# Fitting a minibinder to the surface of a HigA antidote protein

The target, a bacterial addiction module antidote protein of the HigA family: MTQDKRTEVISHPGEILKEEFLDELDVSISQLAGAIDVTRARVNEIVRGKRGITADTALRFGLFFKTSPEFWMNLQRQYDLVLAASKLVDILPTLRHIDEIRVR

The starting binder, 78 residues long: MTEEELEELALLAIRIAKRHLKKQKNGKLPSFEELYNISKLYQDIITEYDGVKDKLSEERFEKLVKEVYEEAKKEENQ

Folding the sequences together gives this model.
């Protein structure tokens, strides 16, 4: 079960933030947090994968890094879907479609 | 978007893919095919939004993946 999560080719957005932005641009967690007016703890939790990227955060990151906010939201969305799908692999096929319960 | 901006996004997608795959392979470089497929996946993810109407041609994208792959191979052999 946990091996399936590791075979999914989607990194947590916080890893991408750290590795491709903070480390590559030589920006500290403190510098980012100060620049976008959020706490160091909030940025640190995102980097550690303990906090997802919300729309509020995506807008702030988009402004600071000159990406679209959708860049961050799409990374978060895909990560969430892949992770959830791996946990639900046996359950999803047993669930019903709306047509199986709707009276026409 | 300009072609330069599209190339910057593509290169970012390729770097993300390469780093991700190397972690899965304990630091070893993935095959070209693995890198190409995962790079294409990340490119789709980061450009899937109405404001990005154009993408690099498949030929240009593949060329960028090959350039990153060949550079990484040189570094591995040093």
């Amino acid at each position: 079960m946990t091996q399936d999560k590791r075979t999914e080719v989607i990194s947590h957005p916080g890893e991408i933030l750290k590795e491709e932005f903070l480390d590559e641009l030589d920006v500290s967690i403190s510098q980012l947090a100060g620049a976008i007016d959020v706490t160091r703890a909030r940025v640190n939790e995102i980097v550690r994968g303990k906090r997802g990227i919300t729309a509020d955060t995506a807008l702030r990151f988009g402004l600071f890094f000159k990406t679209s906010p959708e860049f961050w939201m799409n990374l978060q969305r895909q990560y969430d879907l892949v992770l959830a799908a791996s946990k639900l692999v046996d359950i999803l096929p047993t669930l019903r479609h709306i047509d199986e319960i709707r009276v026409r | 978007m300009t072609e330069e901006e599209l190339e910057e996004l593509a290169l970012l997608a390729i770097r993300i893919a390469k780093r991700h795959l190397k972690k899965q392979k304990n630091g070893k470089l993935p095959s070209f095919e693995e890198l190409y497929n995962i790079s294409k996946l990340y490119q789709d993810i980061i450009t899937e939004y109405d404001g990005v109407k154009d993408k690099l041609s498949e030929e240009r994208f593949e060329k960028l993946v090959k350039e990153v792959y060949e550079e990484a191979k040189k570094e591995e052999n040093q």

The target's site combined an acidic patch (E15, E19, E20, E24), hydrophobic side chains such as F21, F71 and L75, and an N-terminal stretch around V9 and I10. The binder met it with two helices and the loop after helix 2. All structures and binding changes here were computed, not measured. Each round mutated the parent sequence, meaning the best design up to that point.

## Contacts around the target's F71

Carrying L12Q, the binder was predicted to bind far worse than the parent sequence. L12, on helix 1, had rested against the target's E20, F21 and F71, and the mutant had no reliable pose. A polar amide probably made a poor partner for those aromatic rings.

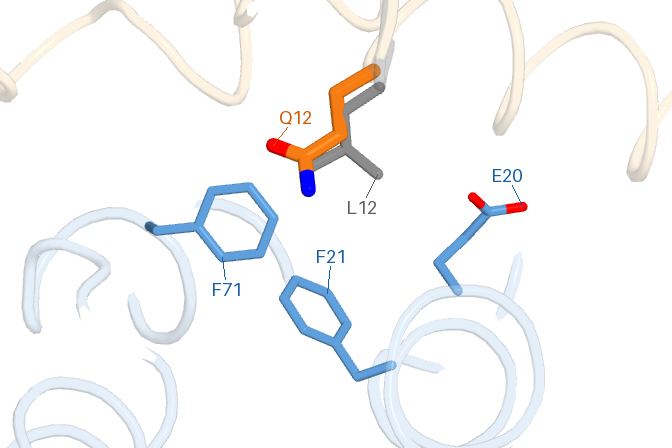
L12Q by target E20, F21 and F71, with the old side chain gray, the new one orange and target residues blue. Throughout, dashed lines are the polar contacts of just the one model drawn; the text follows the consensus of the predictions, so the two can differ.

With I46D, modelled binding was much looser, and the binder could not be placed with confidence. I46, on helix 2, had also touched target F71. Aspartate likely traded that hydrophobic contact for a charge that is costly to bury.

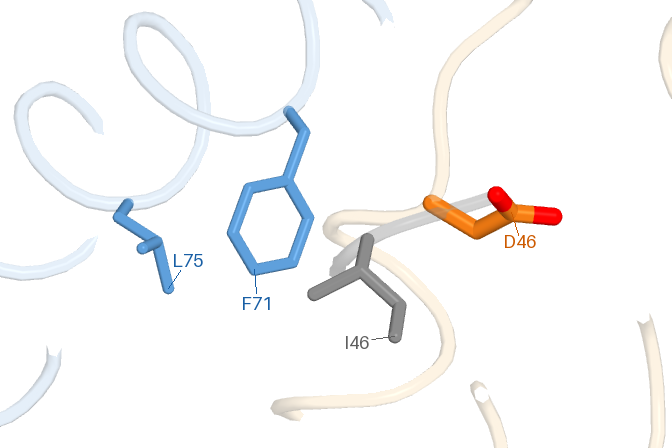
I46D by target F71 and L75.

Once L12A and Y49E were introduced, the computed interaction weakened sharply. Alanine shortened the side chain facing the target's phenylalanines, while glutamate replaced a loop tyrosine lying against target S68 and E70. Lost packing or charge repulsion could have been responsible, but no clear pose emerged and the effects could not be separated.

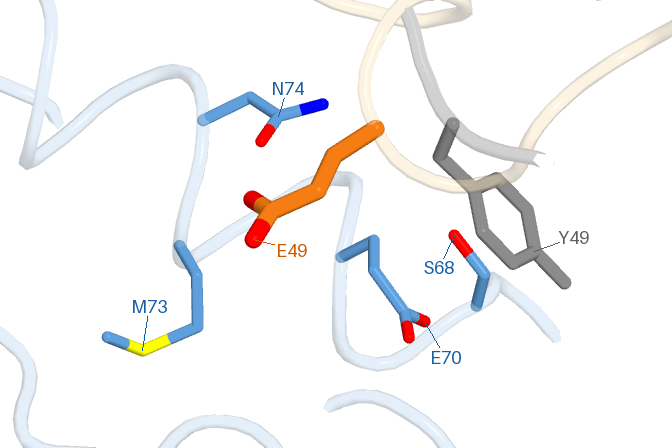
Y49E, laid onto the earlier design's pose, with target S68, E70, M73 and N74.

## The target-facing side of helix 1

Relative to the parent sequence, K23L made the predicted interaction far weaker. K23 had formed salt bridges with target E15 and E19, which leucine cannot do. That loss may explain why the binding mode became uncertain.

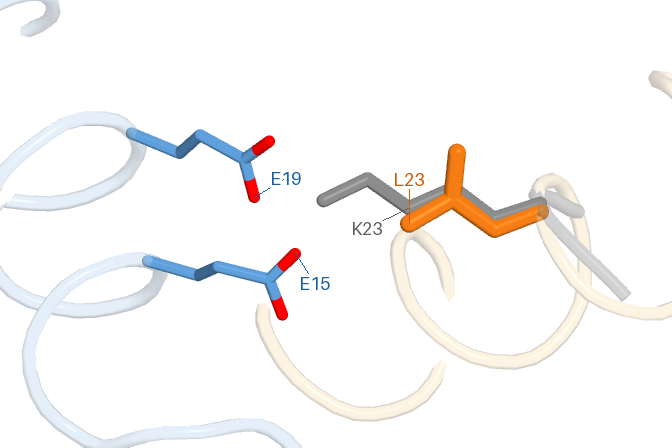
K23L, laid onto the earlier design's pose, with target E15 and E19.

L12P shifted modelled binding strongly for the worse, leaving no trustworthy structure. Proline lacks leucine's reach toward target F21 and F71, and having no backbone NH, it may also have distorted helix 1.

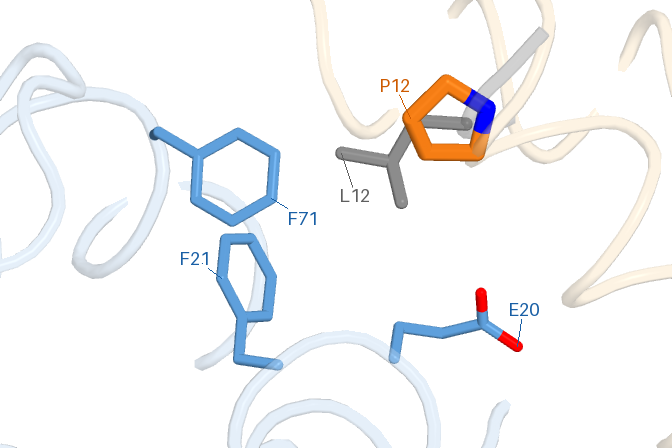
L12P by target E20, F21 and F71.

Carrying R15I, the binder was expected to bind much worse. R15 had paired with target E20, and the mutant found no settled position. As at binder position 23, a hydrophobic side chain seemed a poor substitute for a positive charge facing glutamate.

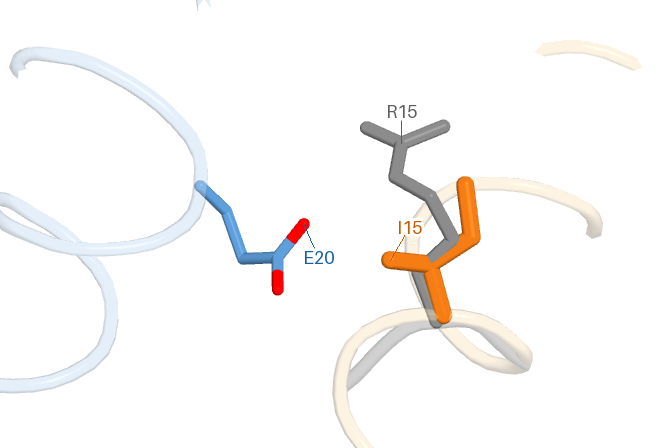
R15I, laid onto the earlier design's pose, with target E20.

## Helix 2 and its neighbors

With L21F and I46R together, predicted binding was far looser and the pose unresolved. L21, on helix 1, had made no steady target contact, whereas arginine brought a long, charged side chain to the spot beside target F71. That made I46R the likelier cause, though the phenylalanine could have disturbed the binder's own fold.

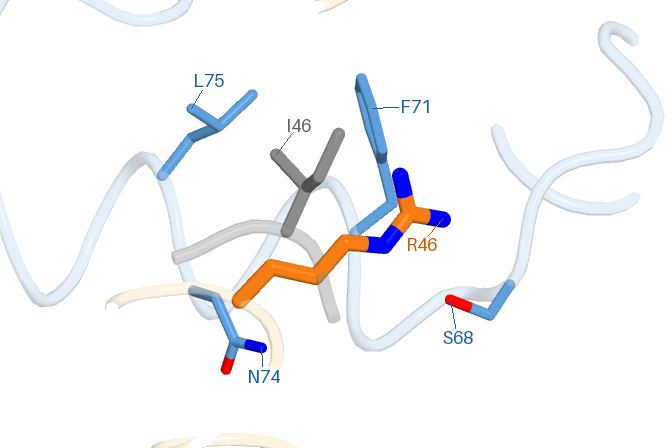
I46R, laid onto the earlier design's pose, with target S68, F71, N74 and L75.

Once Y42Q was introduced, the computed interaction weakened. Y42, on helix 2, had lain against target I10 and L75 and hydrogen-bonded to the backbone of target S11. The mutant's placement was uncertain, but glutamine presumably could not supply both the ring's packing and the hydroxyl's reach.

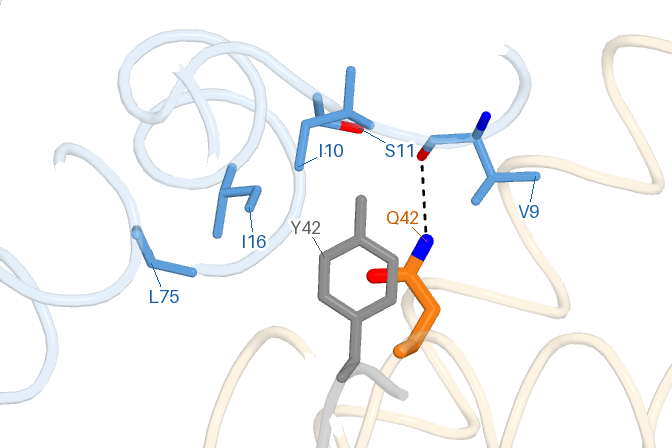
Y42Q by target V9, I10, S11, I16 and L75.

Relative to the parent sequence, Q24L with Y49I made the predicted interaction stronger. On helix 1, position 24 exchanged a hydrogen bond to the backbone of target R6 for packing against target E8 and V9. In the loop, I49 kept the contact with target E70 but lost the one with S68. Leucine's new packing may have helped, although neither mutation was tried alone. Both entered the parent sequence.

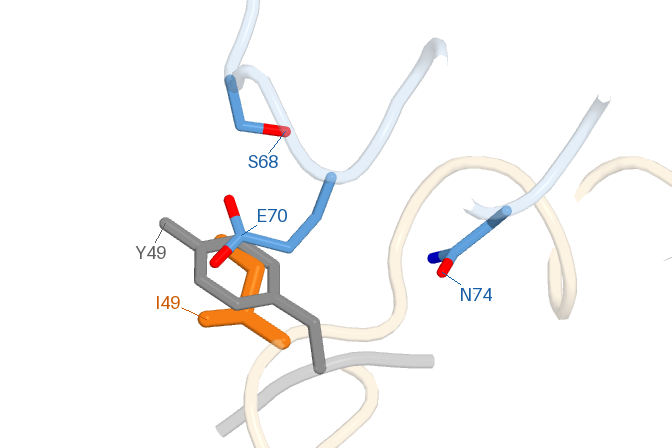
Y49I by target S68, E70 and N74.

## The acidic patch and the surfaces beside it

R15M and K23I together shifted computed binding steeply downward, with no dependable pose. They removed the salt bridges to target E20, E15 and E19, echoing the single mutations at these positions.

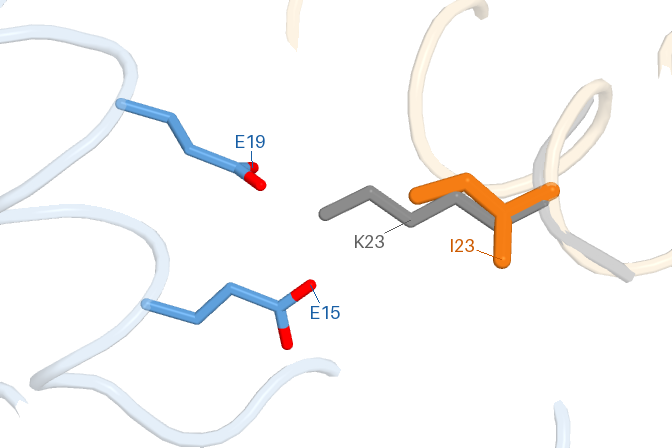
K23I, laid onto the earlier design's pose, with target E15 and E19.

Carrying I38V, the binder was predicted to bind about as well as the parent sequence, which kept I38. The smaller helix 2 side chain still reached target V9, suggesting that the extra carbon mattered little. Meanwhile, binder H20 gained packing with target S11 but lost its contact with target I10 and a hydrogen bond to the V9 backbone.

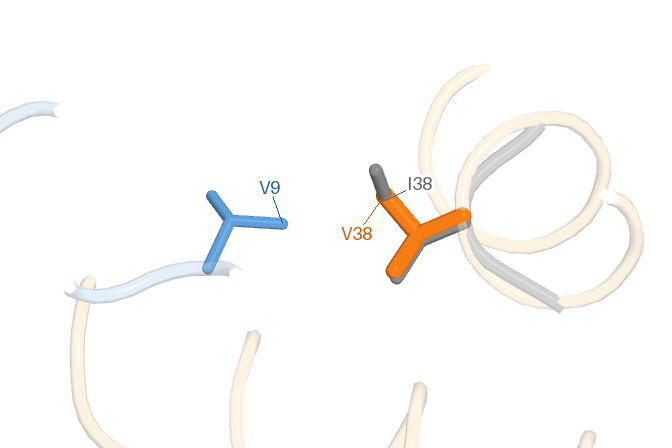
I38V by target V9.

With R15N and I16Y, modelled binding was much looser. Asparagine could not form a salt bridge with target E20, and tyrosine added bulk where the binder's I16 had met the target's I16 and E20. No convincing pose was found. Since losing R15 alone had been so costly, the tyrosine's own effect remained unknown.

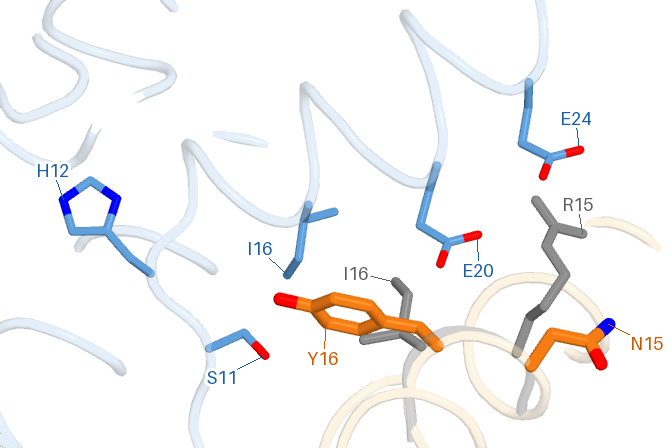
I16Y and R15N, laid onto the earlier design's pose, with target S11, H12, I16, E20 and E24.

Once L12Y was introduced, the predicted interaction weakened greatly and the pose became unreliable. In this parent sequence, L12 touched target E20 and F71, and tyrosine may have been too large for the space. Along with the glutamine, alanine and proline variants, this suggested a need for both leucine's shape and its hydrophobicity.

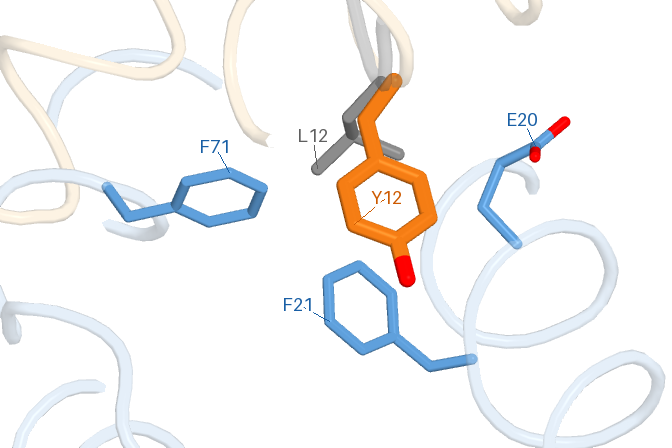
L12Y by target E20, F21 and F71.

Relative to the parent sequence, R19A made the computed interaction weaker. R19, on helix 1, had lain along target E19 and formed salt bridges with target E19, E20 and E24. Alanine only grazed E19, so the lost charge pairing was a likely cause.

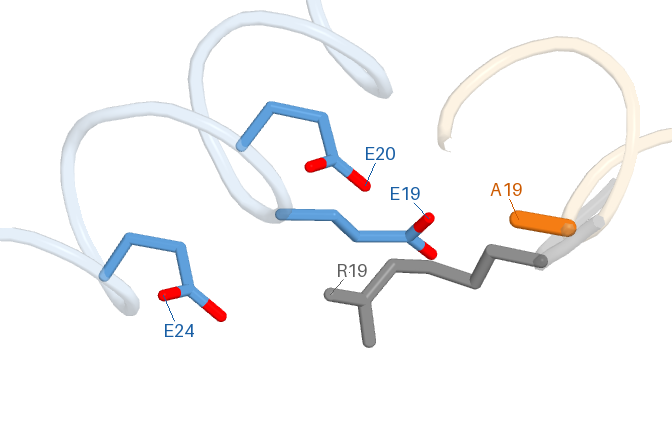
R19A by target E19, E20 and E24.

## From the target's N-terminal stretch to L75

L41Y shifted predicted binding favorably and joined the parent sequence. On helix 2, tyrosine preserved leucine's contact with target I10 and added a hydrogen bond to target Q78. That apparently outweighed the loss of a hydrogen bond between binder Y42 and the backbone of target V9.

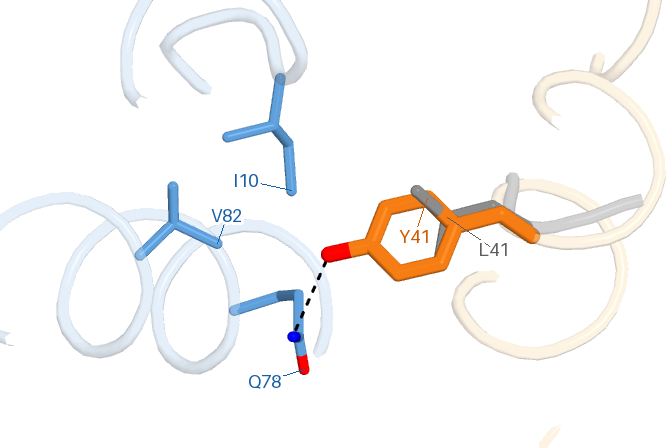
L41Y by target I10, Q78 and V82.

Carrying H20K, the binder was predicted to bind far better, and this mutation was kept too. Histidine, on helix 1, had packed against target E8, V9 and I10, hydrogen-bonding to their backbone and to target S11. Lysine simply rested against V9. Elsewhere, binder I38 gained contacts with target M1 and V9, and binder Y41 with M1. The target's N-terminal stretch may have settled more comfortably, or the added charge may have suited the acidic surface, but the contacts alone did not explain so large a gain.

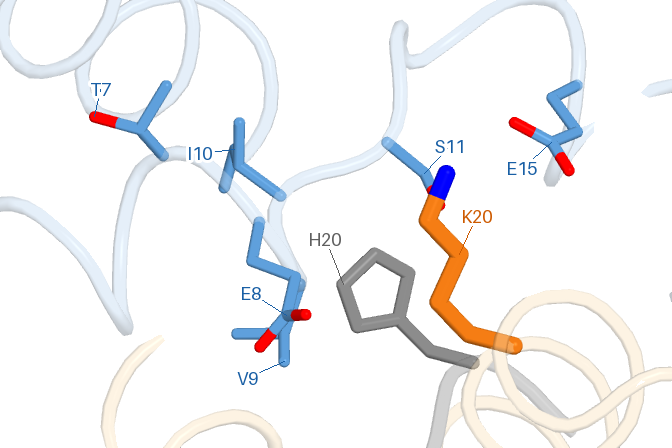
H20K by target T7, E8, V9, I10, S11 and E15.

With I46L, modelled binding was looser, so I46 stayed. Leucine touched target F71 and L75 just as isoleucine had. Binder K20 even gained a salt bridge with target E15, while binder R15 and I38 added packing with target E20 and K5, respectively. These contacts did not account for the decline, though isoleucine's branching may have fitted better.

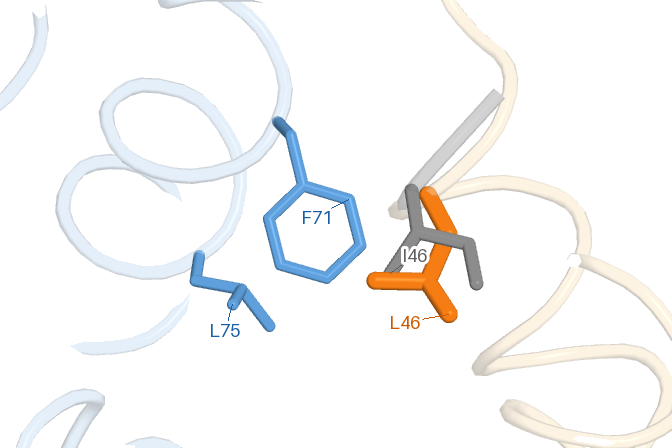
I46L by target F71 and L75.

## The whole interface

The best design carried H20K, Q24L, L41Y and Y49I. It had a confidently modelled interface and was predicted to bind far better than the starting binder.

Its sequence: MTEEELEELALLAIRIAKRKLKKLKNGKLPSFEELYNISKYYQDIITEIDGVKDKLSEERFEKLVKEVYEEAKKEENQ

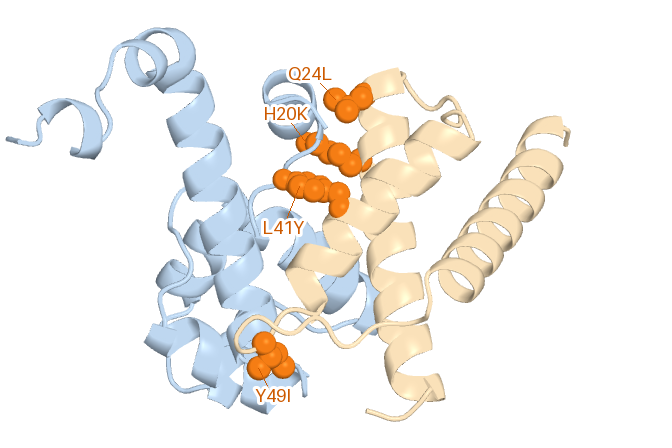
The final complex, with the target pale blue, the binder pale orange and side chains that differ from the start as orange spheres.

The predictions favored closely fitting aliphatic side chains against the target's F21, F71 and L75, supplied by binder L12 and I46. Every variant at these positions fared worse, even leucine for isoleucine. They also favored long, positively charged side chains at binder positions 15, 19 and 23, facing the target's acidic patch.

Tyrosine suited binder positions 41 and 42, combining packing with hydrogen bonds to target Q78 and the backbone around target S11. Near target V9, lysine was strongly preferred to histidine at binder position 20, and either isoleucine or valine served at 38. Binder L24 and I49 were supported only as a pair.

The changes to avoid, on these predictions, were charge or polarity against the target's phenylalanines, extra bulk or proline at binder position 12, and neutral replacements for the binder's R15, R19 and K23.